Side-chain replacements in a minibinder against YrdD

The target is the uncharacterized protein YrdD from Escherichia coli.

Target sequence: MAKSALFTVRNNESCPKCGAELVIRSGKHGPFLGCSQYPACDYVRPLKSSADGHIVKVLEGQVCPACGANLVLRQGRFGMFIGCINYPECEHTELIDKPDETAITCPQCRTGHLVQRRSRYGKTFHSCDRYPECQFAINFKPIAGECPECHYPLLIEKKTAQGVKHFCASKQCGKPVSAE

Starting binder sequence: GVSYDDLTGEEFLRFYMMEKTLEYFVERGNPELFREVARFYLEEIEEEYKPIALRIARELYEELERRLQ

Co-folded model of the target and the binder:
């Protein structure tokens, strides 16, 4: 979880010790929630995962197209995204990319679909289209199918010295699978 | 440090989203918000990954500056 710890911020949660607002504070191991009345109140807690929906920054002048309120930068479990300040009443998030869709169901959340994304440096990878709620991602081309050994519901394609081969996508298995 | 080519899928996703979020502000011609968002990324990332984040941020900011000319 090292990367998500770097981008966490507070929400409107009240301090359980004194009732004041909790705020993001910097520490040696990344940000955490601390009481706004510090140093008089020394309450701290680690940030929760994506369930907190932390606002990192209000994006002044950026209007939510769904409800007209401000857009904000929010911290998810493994990264940031742009959403509406009125979450959860407004669930709008900005579409910041246009990935190539696949017909392959995400093996992690089982409801999203894998999309192909391309970095500015030419690398391609696949990830779940339910980002930021699901952050499944893989570096190899996904192949629809179930591993015959462990029944994991995704295979991957790798280039080998003997040509293109399929493998189980599970890190716990990784066994080769007949392409047909 | 860590090489960009050695990133795992989830690490790629995080840097990809950083790239696209910063591009959002490049496309809108908004250098102030670009700098603020980039600062959050750069201040919070582990030292071993900072060169990757700096490269992304610097290259995109240079593109933003070119668009504003």
């Amino acid at each position: 979880m090292a990367k998500s710890a770097l981008f966490t911020v507070r929400n409107n949660e009240s301090c359980p010790k004194c009732g004041a607002e909790l705020v993001i504070r910097s520490g040696k191991h990344g940000p955490f929630l601390g009481c706004s009345q510090y140093p008089a109140c020394d309450y701290v807690r680690p940030l929760k995962s994506s369930a907190d929906g932390h606002i990192v920054k209000v994006l002044e002048g950026q209007v939510c197209p769904a409800c007209g309120a401000n857009l904000v930068l929010r911290q998810g479990r493994f990264g940031m995204f742009i959403g509406c300040i009125n979450y959860p009443e407004c669930e709008h998030t900005e579409l910041i990319d246009k990935p190539d869709e696949t017909a392959i169901t995400c093996p992690q959340c089982r409801t999203g679909h894998l999309v192909q994304r391309r970095s500015r440096y030419g690398k391609t990878f696949h990830s779940c289209d339910r980002y930021p709620e699901c952050q499944f991602a893989i570096n190899f081309k996904p192949i629809a199918g179930e591993c015959p050994e462990c029944h994991y519901p995704l295979l991957i394609e790798k280039k080998t010295a003997q040509g293109v081969k399929h493998f189980c996508a599970s890190k716990q298995c990784g066994k080769p699978v007949s392409a047909e | 440090g860590v090489s960009y080519d050695d990133l795992t899928g989830e690490e790629f996703l995080r840097f990809y989203m950083m790239e696209k979020t910063l591009e959002y502000f490049v496309e809108r011609g908004n250098p102030e918000l670009f700098r603020e968002v980039a600062r959050f990324y750069l201040e919070e990332i582990e030292e071993e990954y900072k060169p990757i984040a700096l490269r992304i941020a610097r290259e995109l900011y240079e593109e933003l500056e070119r668009r504003l000319q």

All structures, and all verdicts on whether binding rises, falls or holds steady, are computed rather than measured.

Round 1 makes the replacement F12Q in the binder's first helix and is predicted to stabilize the complex. The phenylalanine lies against target K123, F125 and N139. Glutamine keeps the F125 contact and forms a hydrogen bond to the K123 backbone, which may repay the loss of the ring. This variant becomes the working design.

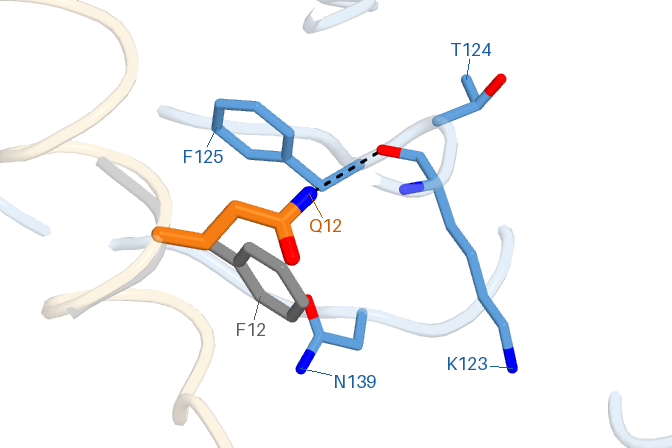
F12Q beside target K123, F125 and N139, with the old side chain gray, the new one orange and target residues blue. Dashes in these pictures mark polar contacts in a single prediction; the discussion ignores those that don't recur across predictions.

Round 2 tests L13Q at the next position, and computed binding probably goes down. Leucine fills a patch formed by target F125, S127, Y131, Q135 and A137. Glutamine hydrogen-bonds to S127 but leaves Q135 and A137, and the binder shifts on the target. The new bond may not offset the lost packing here, and L13 stays.

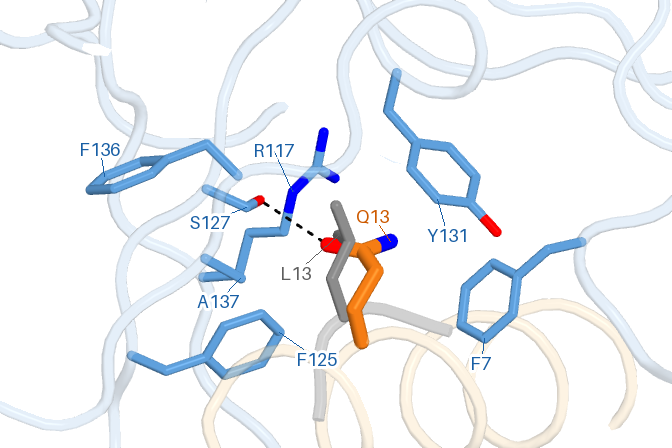
L13Q among target F125, S127, Y131 and A137.

Round 3 pairs L13Q with R39E in the second helix, giving what is expected to be a weaker binder. Glutamine hydrogen-bonds to target R117 and S127 but again gives up Q135 and A137. Neither arginine nor glutamate at binder position 39 engages the target steadily. The pair is discarded.

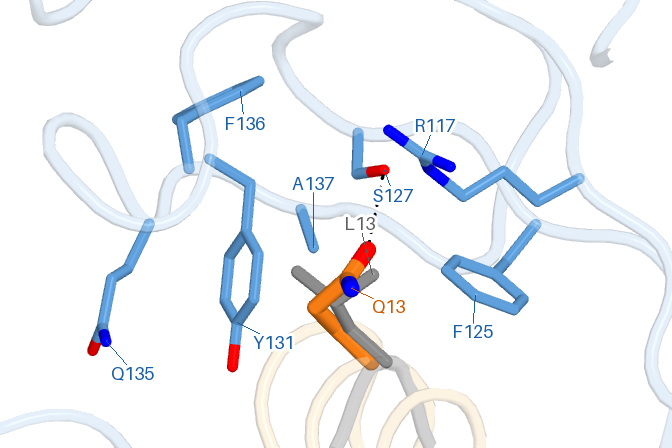
L13Q with target R117, S127, Q135 and A137.

Round 4 combines Q12L with I56L in the third helix, and computed binding goes up slightly. Binder L12 trades the backbone hydrogen bond for nonpolar contact with target K123 and still meets F125. Binder L56 reaches target R120 as well as Y121, which isoleucine already touched. Either replacement could supply the gain, and both enter the working design.

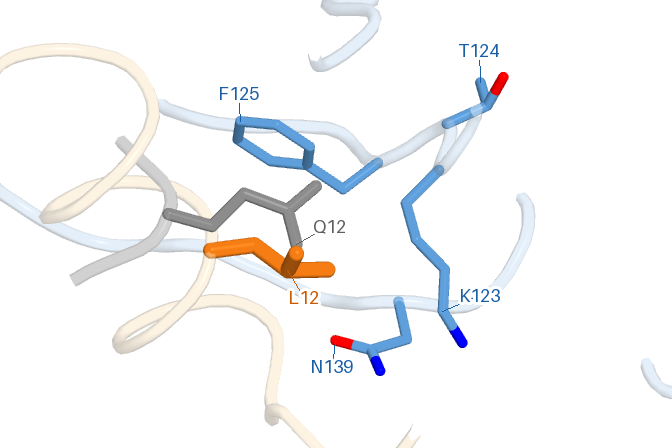
Q12L next to target K123, F125 and N139.

In round 5, M17W in the first helix is predicted to destabilize the complex severely. Methionine rests against target Y131, whereas the tryptophan variant cannot be placed reliably on the target. A rigid double ring plausibly overfills a space that suits a flexible chain. M17 is retained.

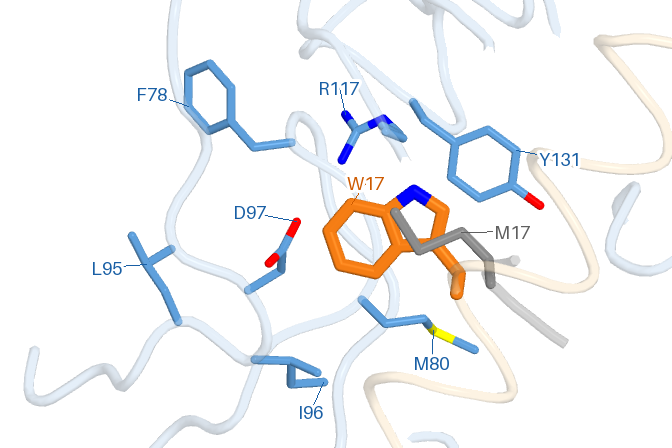
M17W near target M80, L95, R117 and Y131.

Round 6 introduces L13M, which is expected to reduce affinity. Methionine keeps most of leucine's partners, exchanging target Q135 for R117. Further along the helix, however, binder Y16 and K20 lose target D97 and I96, respectively. The longer chain may alter how the helix sits, and it is not adopted.

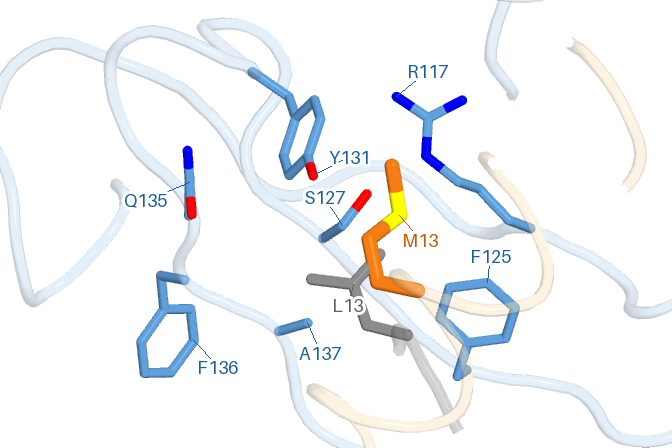
L13M among target R117, F125, Y131 and Q135.

With Y41M in the second helix, round 7 leaves computed binding essentially unchanged. Methionine preserves tyrosine's contact with target M80 and adds F7, suggesting that a nonpolar chain can stand in for the ring. The working design keeps Y41.

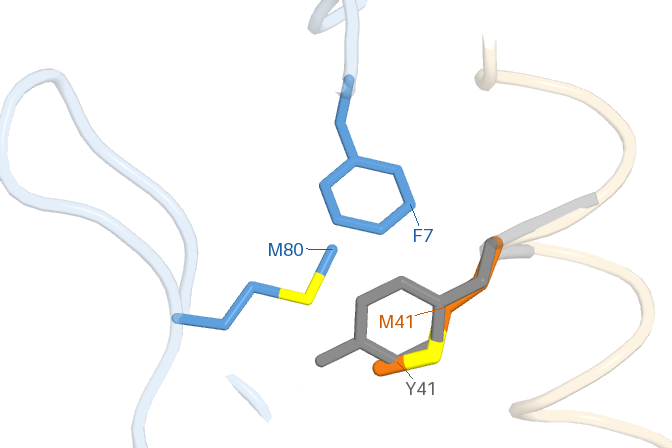
Y41M with target F7 and M80, the old binder overlaid on the new pose.

Round 8 makes the neighboring replacement F40Y, and predicted affinity holds steady. The ring moves from target V9 to V56 and M80, swapping one hydrophobic surface for another, with no evident hydrogen bond for the added hydroxyl. F40 remains.

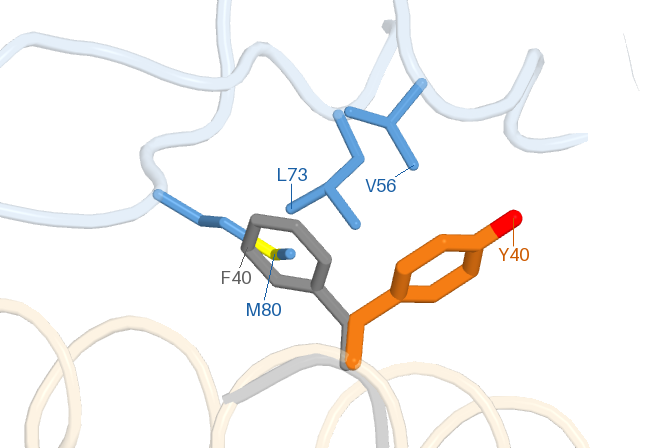
F40Y with target V56, L73 and M80, the old binder overlaid on the new pose.

In round 9, E36D shortens a side chain in the second helix, and computed binding goes down. Glutamate only grazes target V9 and R10, and aspartate is similarly marginal at K57. Binder G9 loses its backbone hydrogen bond to target N139, but the contacts offer no clear explanation for the decline. E36 is kept.

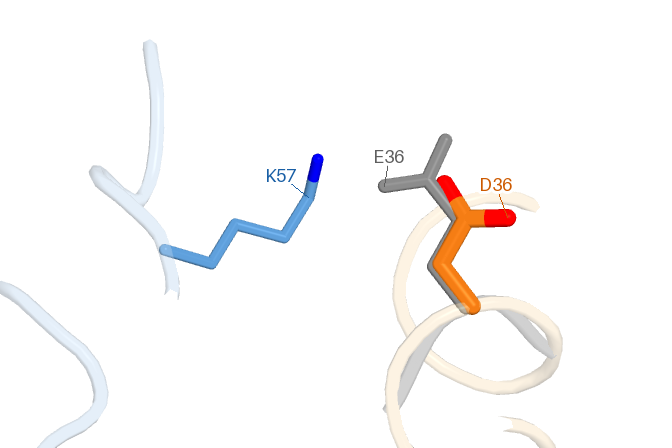
E36D and target K57, with the old binder superimposed on the new pose.

Round 10 applies L13Q and R39E to the current working design, and the pair is expected to leave affinity about the same. Glutamine loses target Q135 and A137 but both touches and hydrogen-bonds to S127, while staying against F125 and Y131. Binder position 39 loses a faint contact with target T8. These exchanges appear to balance, and neither replacement is carried forward.

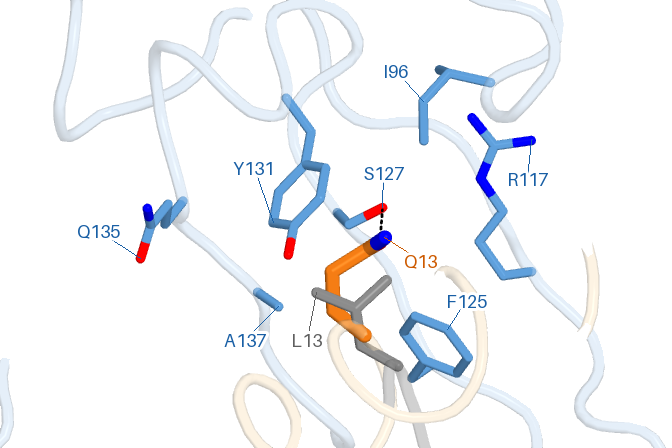
L13Q beside target F125, S127, Y131 and Q135.

Round 11 reverses a charge in the second helix with E32R, which is predicted to leave the complex about as stable as before. Glutamate has no lasting target partner and arginine merely brushes target E60, so the opposite charges probably meet too loosely to matter. E32 stays.

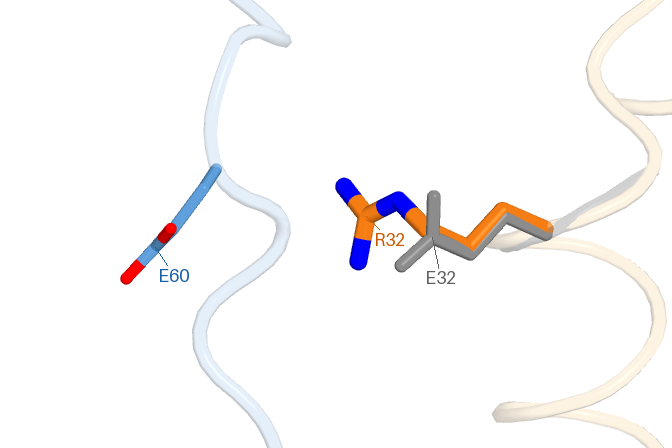
E32R and target E60, with the old binder superimposed on the new pose.

Round 12 joins Y4F in the N-terminal loop to M17W, and computed binding falls sharply. Beforehand, binder Y4 hydrogen-bonds to target S119 and lies against Y121 and K123, while binder M17 meets target Y131. The variant has no dependable bound model. Phenylalanine lacks the hydrogen-bonding hydroxyl, but M17W alone causes a similar collapse, so the effect of Y4F is unknown. Both are dropped.

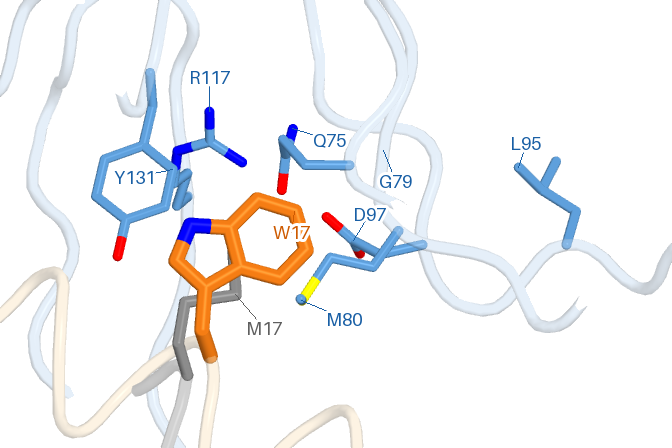
M17W among target M80, L95, D97 and Y131.

In round 13, L13Q alone is expected to enhance affinity, and it joins the working design. Glutamine retains leucine's contacts with target F125, S127 and Y131, and gives up Q135 and A137 for a hydrogen bond to the S127 hydroxyl. Binder M17 and K20 gain target F81 and L95, respectively, and binder T21 hydrogen-bonds to the target M80 backbone. The contrast with round 2 suggests that Q13 benefits from L12, L56 or both. The contrast with round 10 suggests that R39E cancels the gain.

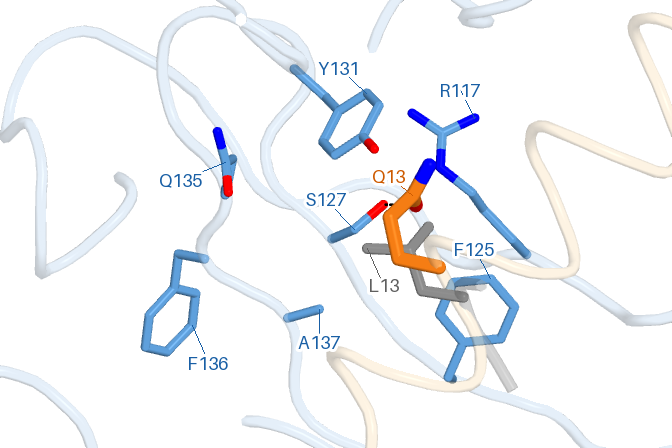
L13Q surrounded by target R117, F125, S127 and Y131.

Round 14 tests L12Y, and the variant is expected to be a far weaker binder. Leucine sits against target K123 and F125, but with tyrosine the binding arrangement becomes uncertain. The starting design accommodates phenylalanine here, so the cause may be the extra hydroxyl or a poorer fit for a ring beside binder Q13. L12 is retained.

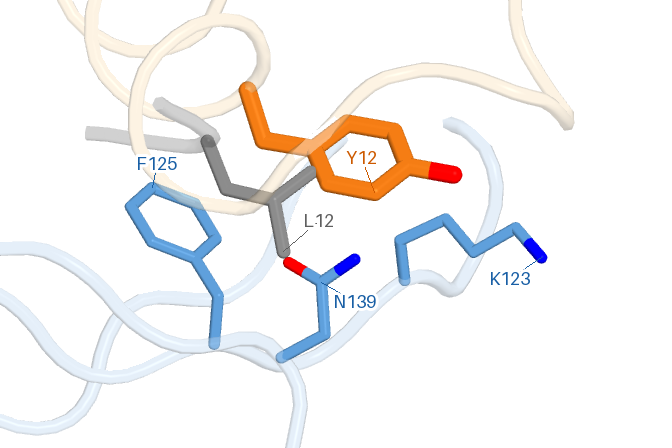
L12Y near target K123, F125 and N139.

The best design is that of round 13, carrying F12L, L13Q and I56L relative to the start. It is expected to be a much stronger binder than the starting design, although its modelled interface is only moderately certain.

Final binder sequence: GVSYDDLTGEELQRFYMMEKTLEYFVERGNPELFREVARFYLEEIEEEYKPIALRLARELYEELERRLQ

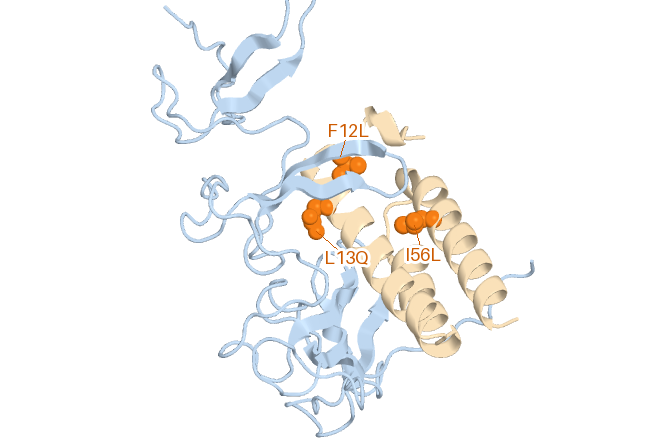
The final complex, with the target pale blue, the binder pale orange and side chains that differ from the start as orange spheres.

The predictions favor a binder whose first helix fits closely against target K123, F125, S127 and Y131. On that helix they prefer leucine at position 12, flexible methionine over tryptophan at 17, and glutamine at 13 to hydrogen-bond with target S127, a benefit seen only alongside binder L12 and L56. In the final model, hydrophobic V37, F40 and Y41 of the second helix cover the surface around target M80; in an earlier design, tyrosine at 40 or methionine at 41 serves about equally well. The third helix meets target R120 and Y121 with leucines at 56 and 60, and with glutamates at 59 and 63 whose salt bridges to R120 are modelled but untested by replacement. The predictions argue most strongly against tryptophan at 17 and tyrosine at 12, and also against methionine at 13, aspartate at 36 and probably glutamate at 39.